# Mutational analysis of a minibinder against dCMP deaminase

The target was dCMP deaminase from Katanobacteria.

Target sequence: MSSCTKADIGYMRRACLLCDNSKCGYKTGCVVVKEGKVVAESWNETLPGEVYCQNGECVREKEGLRGGKDIHKVCSIHAEASCIAQCAKAGLSVQDAAVYVSTFPCIICARLLAKSGIAKLFFMAEYPGGREAQSLLVNNDVKVIHITKELVWGKQS

Starting binder sequence: MREELKRQVREAFDRVAETVPDPTIARLVRLVAGYFLAEGPEDIEFFKADMAILARQVRNRSSPETYERFARRLAEALELAERLSRER

Backbone model:
């Protein structure tokens, strides 16, 4: 664990547990930590008034879209964006925060995170389409740290 | 002593998981309790937060009657976990 602490693993586990609040086929969870406190947590979900995913219908499934492709065609706010929006609504700066995401962010969310002033991004699962956003995050002084599934859950027999 | 209380906590959370109809969530209740028992008292805050997340998921996926049984057992199990965290 030369790159993460026991607390980091705990926050990643929390982000992974939040995934199951999502009704989307592509479940993601996010936790934002500043000064040892969780300041935001979320999952991908539709906002009130959105009609996507009602009655079991999913726009991406109906159009045959894969994760990582046509990311502008989504029916839900991403977990990362929701967390940043929650902080903004509360008047809380995410400057120097640590962000824990269950799945590596898409390019749109990576831009948001890079601009937000966070110090660290922890992820567990790879995003479909690869990690094309990693250089953008690193070039904006965001440390990107992988926490393996085995570190979060251990070897389960 | 402390080892007996750990056993009681484990048993209590196994009984919590038995009320959960979704097998994925039931397994997570057991796993999260296992990590708490292995880690120590600073983990009581993480543990309670994790259980609150799982409780919401049980509520969203269960009948009100099933959720009520789960919630009663969870409250009792958490009281034991809090005692364990103080015994350090």
């Amino acid at each position: 664990m030369s790159s993460c602490t026991k607390a980091d693993i705990g926050y990643m586990r929390r982000a992974c547990l939040l995934c199951d609040n999502s009704k989307c086929g592509y479940k993601t969870g996010c936790v934002v930590v500043k000064e040892g406190k969780v300041v935001a947590e979320s999952w991908n979900e539709t906002l009130p008034g959105e009609v996507y995913c009602q009655n079991g219908e999913c726009v991406r499934e109906k159009e045959g879209l894969r994760g990582g492709k046509d990311i502008h065609k989504v029916c839900s706010i991403h977990a990362e964006a929701s967390c940043i929006a929650q902080c903004a609504k509360a008047g809380l700066s995410v400057q120097d925060a640590a962000v824990y995401v269950s799945t590596f962010p898409c390019i749109i969310c990576a831009r948001l995170l890079a601009k937000s002033g966070i110090a660290k991004l922890f992820f567990m699962a790879e995003y479909p389409g690869g990690r094309e956003a990693q250089s953008l995050l690193v070039n904006n002084d965001v440390k990107v740290i992988h926490i393996t599934k085995e570190l979060v859950w251990g070897k389960q027999s | 002593m402390r080892e007996e209380l750990k056993r009681q906590v484990r048993e209590a959370f196994d009984r919590v998981a038995e009320t959960v109809p979704d097998p994925t969530i039931a397994r997570l209740v057991r796993l999260v309790a296992g990590y708490f028992l292995a880690e120590g008292p600073e983990d009581i805050e993480f543990f309670k937060a994790d259980m609150a997340i799982l409780a919401r998921q049980v509520r969203n996926r269960s009948s009100p009657e099933t959720y009520e049984r789960f919630a009663r057992r969870l409250a009792e199990a958490l009281e034991l976990a809090e005692r364990l965290s103080r015994e350090r």

All structures and binding effects described here were predicted computationally, and none was measured.

## 1. Q57Y

Q57, in binder helix 3, packed against target D20 and hydrogen-bonded to N21 and the L17 backbone. For the Q57Y variant, predicted binding deteriorated, and the starting design remained the parent sequence. No reliable binding mode emerged. Tyrosine probably could not reproduce the two hydrogen bonds made by the glutamine amide.

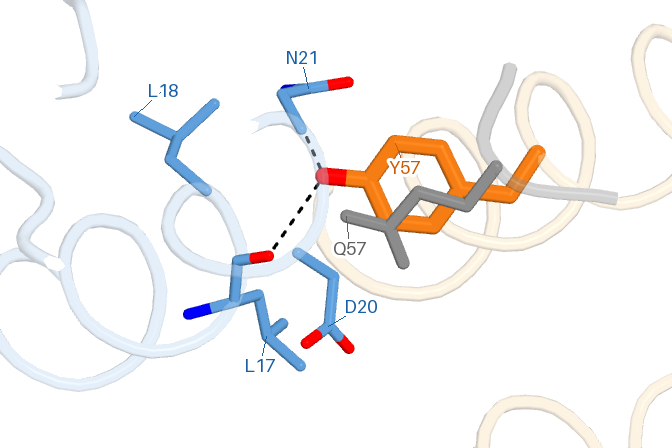
Q57Y with target L17, L18, D20 and N21; in close-ups, the old side chain is gray, the new one orange and target residues blue. These views use one predicted model apiece and draw its polar contacts as dashes; only those that persist from model to model count as bonds in the text.

## 2. F46L

F46, in binder helix 3, rested on target A7, G10 and Y11. Relative to the parent sequence, F46L gave a poorer predicted binder and was discarded. Its placement was uncertain, but the small alanine and glycine plausibly leave a flat patch that a ring covers better than leucine.

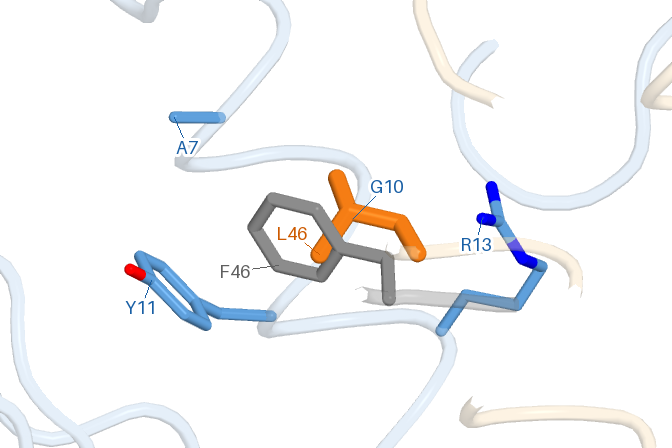
F46L with target A7, G10, Y11 and R13.

## 3. L54A

L54, in binder helix 3, only grazed target L17. After L54A, the binder showed a loss in predicted affinity, and leucine was retained. The complex could not be modelled reliably. So marginal a contact does not explain the loss, although leucine may support the binder's own helical packing.

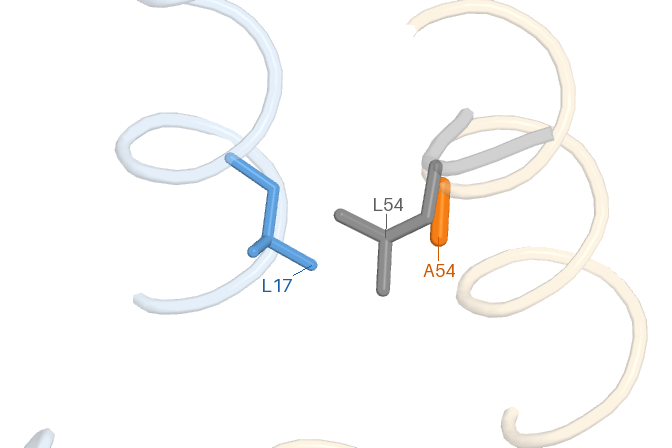
L54A, superimposed on the earlier design's pose, with target L17.

## 4. L54M

The same binder leucine, at the edge of target L17, was replaced with methionine. The modelled interaction lost strength against the parent sequence, which was kept. The binding mode was again unresolved. Since methionine is also large and hydrophobic, leucine's branched shape may have mattered.

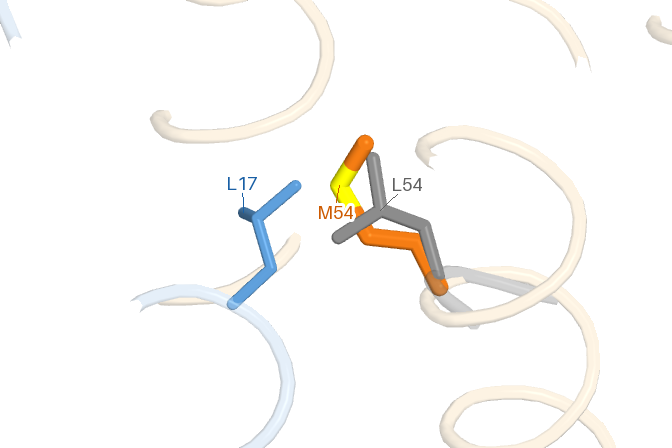
L54M with target L17.

## 5. A49M

A49, in binder helix 3, lay just within reach of target R14. The A49M variant was predicted to bind worse than the parent sequence and was rejected. No dependable structure was obtained; a longer side chain may have crowded the arginine.

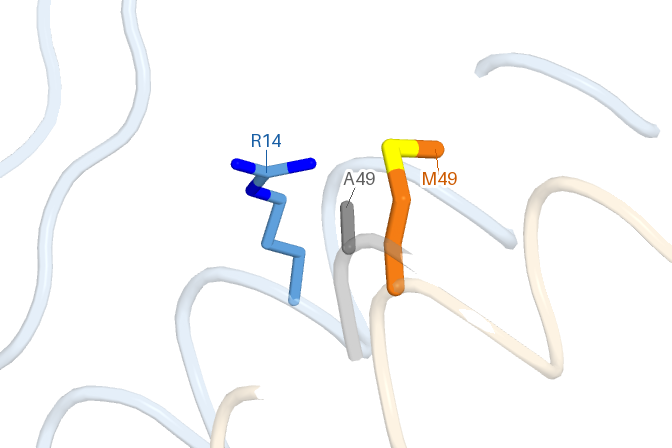
A49M with target R14.

## 6. E42R

E42, in a binder loop, made only glancing contact with target K6. For E42R, predicted binding weakened, and glutamate was retained. The variant could not be positioned with confidence, but placing a positive charge near lysine may have introduced repulsion.

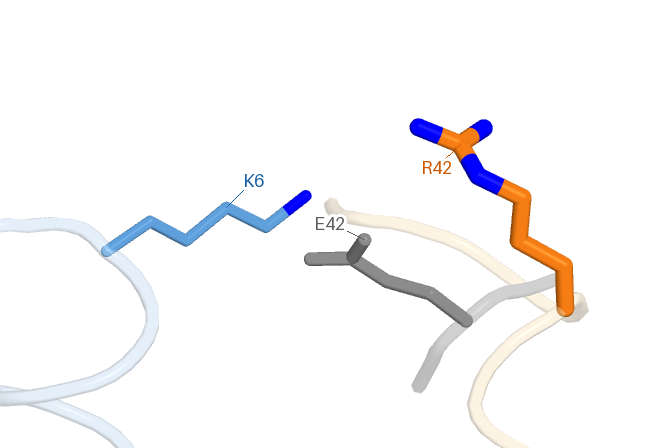
E42R with target K6.

## 7. L31R

L31, in binder helix 2, packed against target W153 and Q156. L31R produced a better predicted binder and became the parent sequence. R31 kept only the W153 contact, while binder Y35 lost its hydrogen bonds to the backbones of target W153 and G154. The contacts thus did not explain the gain, though arginine's long chain and flat, charged tip generally suit a tryptophan ring.

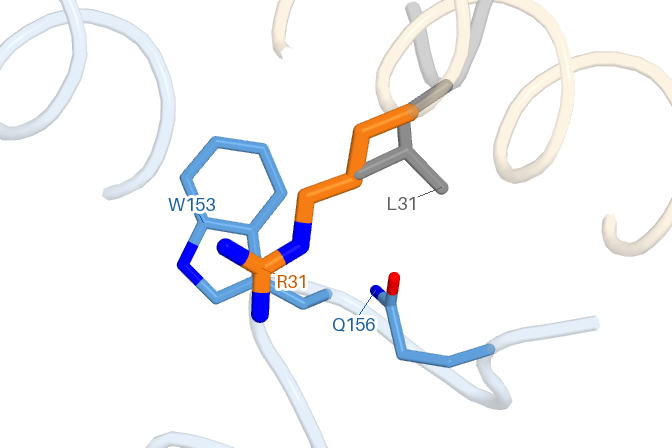
L31R with target W153 and Q156.

## 8. F46V

Binder F46, which covered target A7, G10 and Y11, was shortened to valine. A large loss in predicted affinity followed, and the mutation was dropped. No trustworthy pose was found. Valine would cover even less of the patch than leucine, and its β-branching is less compatible with a helix.

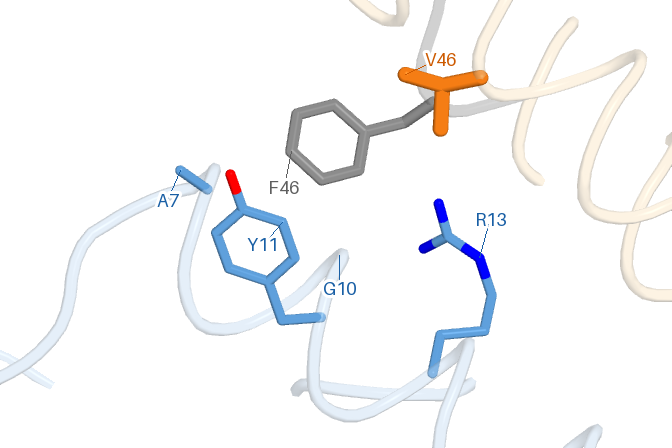
F46V with target A7, G10, Y11 and R13.

## 9. R31S

Binder R31 lay against target W153. With R31S, the modelled interaction lost considerable strength, so arginine stayed. The geometry of the complex was uncertain. Both leucine and arginine had reached the tryptophan, and serine was probably too short.

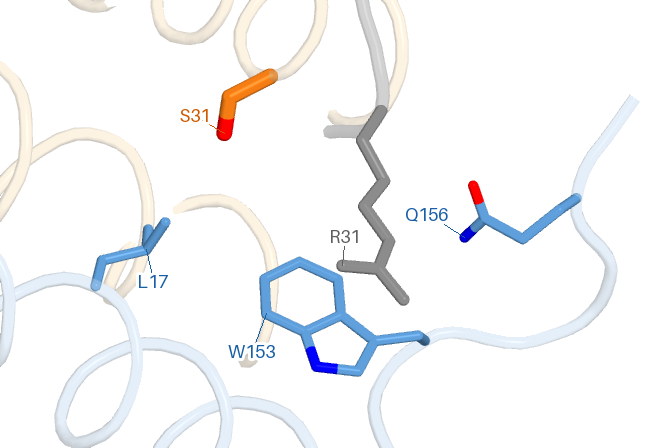
R31S, superimposed on the earlier design's pose, with target L17, W153 and Q156.

## 10. Y35K+A49L

Y35, in binder helix 2, packed against target R13 and W153, while binder A49 brushed target R14. The double variant was predicted to bind far worse than the parent sequence and was set aside. It had no well-defined pose. Lysine lacks tyrosine's flat packing surface, and leucine may have crowded position 49, but their effects could not be separated.

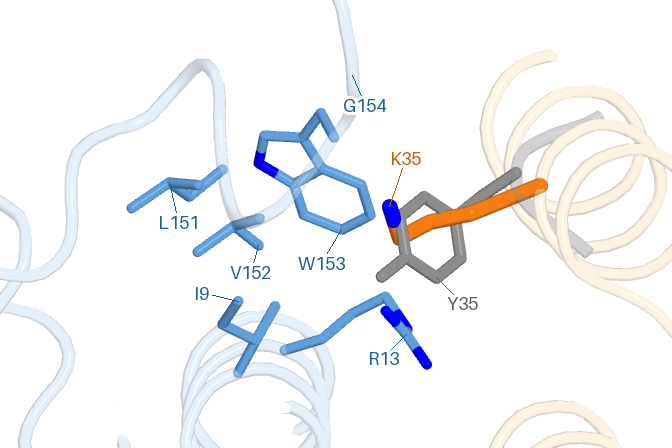
Y35K with target I9, R13, L151, V152, W153 and G154.

## 11. D43Q

D43, in a binder loop, had formed a salt bridge with target K6 in the starting design but scarcely reached it in the parent sequence. For D43Q, predicted binding improved, and the mutation was carried forward. Q43 made similarly faint contact with K6, leaving the gain unexplained. A negative charge here was apparently dispensable.

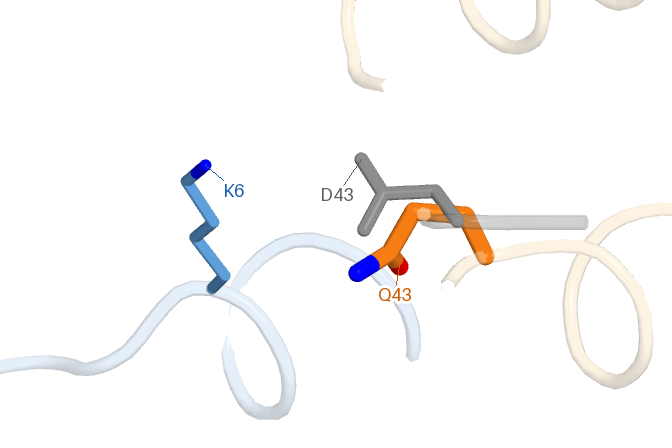
D43Q with target K6.

## 12. L28N+A77G

L28, in binder helix 2, packed against target L17 and W153; A77, in helix 4, had no persistent target contact. Together, L28N+A77G gave a better predicted binder, and both entered the parent sequence. N28 lost the W153 contact, kept L17 and gained a hydrogen bond to target D20, while G77 formed no lasting contact. An amide suits this boundary between hydrophobic and acidic surface, but neither mutation was tested alone.

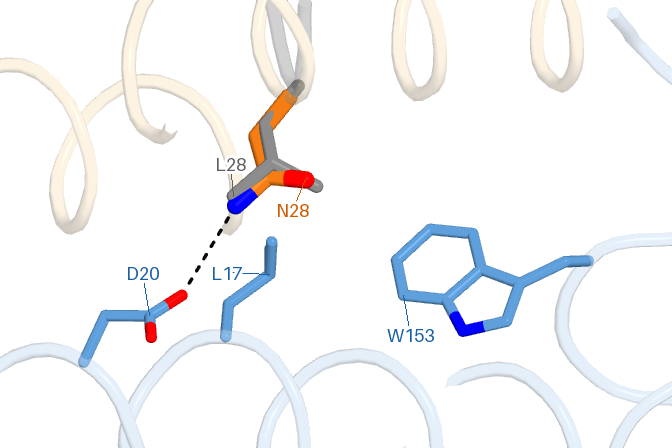
L28N with target L17, D20 and W153.

## 13. E42Y+F46M

Binder E42 now formed a salt bridge with target K6, and F46 still covered target A7, G10 and Y11. After E42Y+F46M, predicted affinity fell, and neither mutation was kept. Y42 had no stable contact, and M46 lost A7. Elsewhere, binder Y35 gained a hydrogen bond to the target V152 backbone, D50 a salt bridge with target R14, and R56 packing against target W43. These additions apparently failed to offset the lost charge pair and ring, whose separate contributions remained unknown.

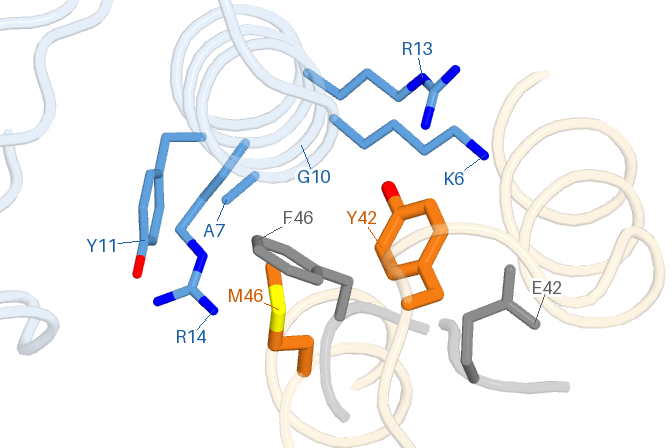
E42Y+F46M with target K6, A7, G10, Y11, R13 and R14.

## 14. Y35R

Binder Y35 by now packed only against target R13. The modelled interaction of Y35R gained strength over the parent sequence, and the mutation was adopted. R35 packed against target R13, W153 and G154, and the backbone of binder E39 regained a hydrogen bond to target K6. Broader packing may have outweighed the nearby positive charge of R13. Arginine has a planar end group that lysine lacks, although Y35K had been tested only with A49L.

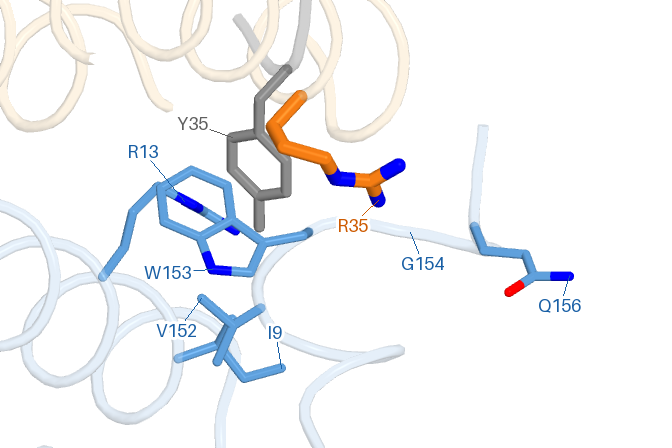
Y35R with target I9, R13, V152, W153, G154 and Q156.

## 15. I53F

I53, in binder helix 3, nestled against target R14, L17 and L18. The I53F variant was predicted to bind far worse than the parent sequence and was rejected. F53 exchanged R14 for N21, and the hydrogen bonds from binder E39 to target K6 and from Q57 to the target L17 backbone disappeared. Binder T24 gained contact with target D20, while binder A49 and D50 formed a backbone hydrogen bond and a salt bridge, respectively, with R14. The bulkier ring probably shifted the binder out of a better fit.

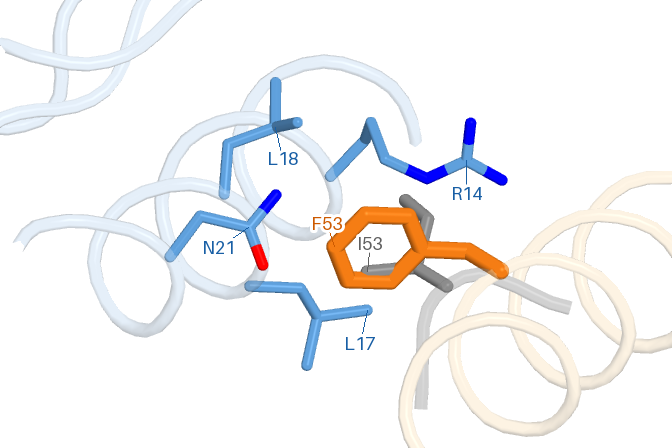
I53F with target R14, L17, L18 and N21.

## Final design and interface requirements

The best design carried L28N+L31R+Y35R+D43Q+A77G. It had a confidently modelled interface and was predicted to bind far better than the starting design.

Final binder sequence: MREELKRQVREAFDRVAETVPDPTIARNVRRVAGRFLAEGPEQIEFFKADMAILARQVRNRSSPETYERFARRLAEGLELAERLSRER

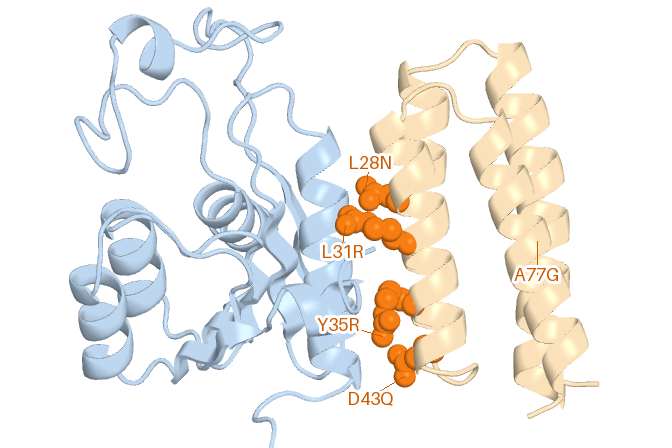
The final complex, with the target pale blue, the binder pale orange and side chains differing from the start shown as orange spheres.

Along the target helix spanning K6 to N21, the predictions favored an aromatic ring at binder position 46, over A7, G10 and Y11, and a compact hydrophobic residue at 53, against R14, L17 and L18. Binder N28, V32 and D50 also enclosed L17. At target W153, they favored long side chains with planar ends, binder R31 and R35; a salt bridge from binder E39 to target R13 may have eased repulsion between R13 and R35.

Polar groups secured the ends of the site. Binder E42 paired with target K6, Q57 hydrogen-bonded to N21 and the L17 backbone, and N28 and R61 bonded to D20, the latter through the target backbone. Neutral glutamine was preferred to aspartate at binder position 43.

The predictions disfavored smaller aliphatic residues at binder position 46, a short side chain at 31, aromatic rings at 53 or 57, and a positive charge at 42. They also favored leaving A49 and L54 unchanged, despite their minimal contact with the target.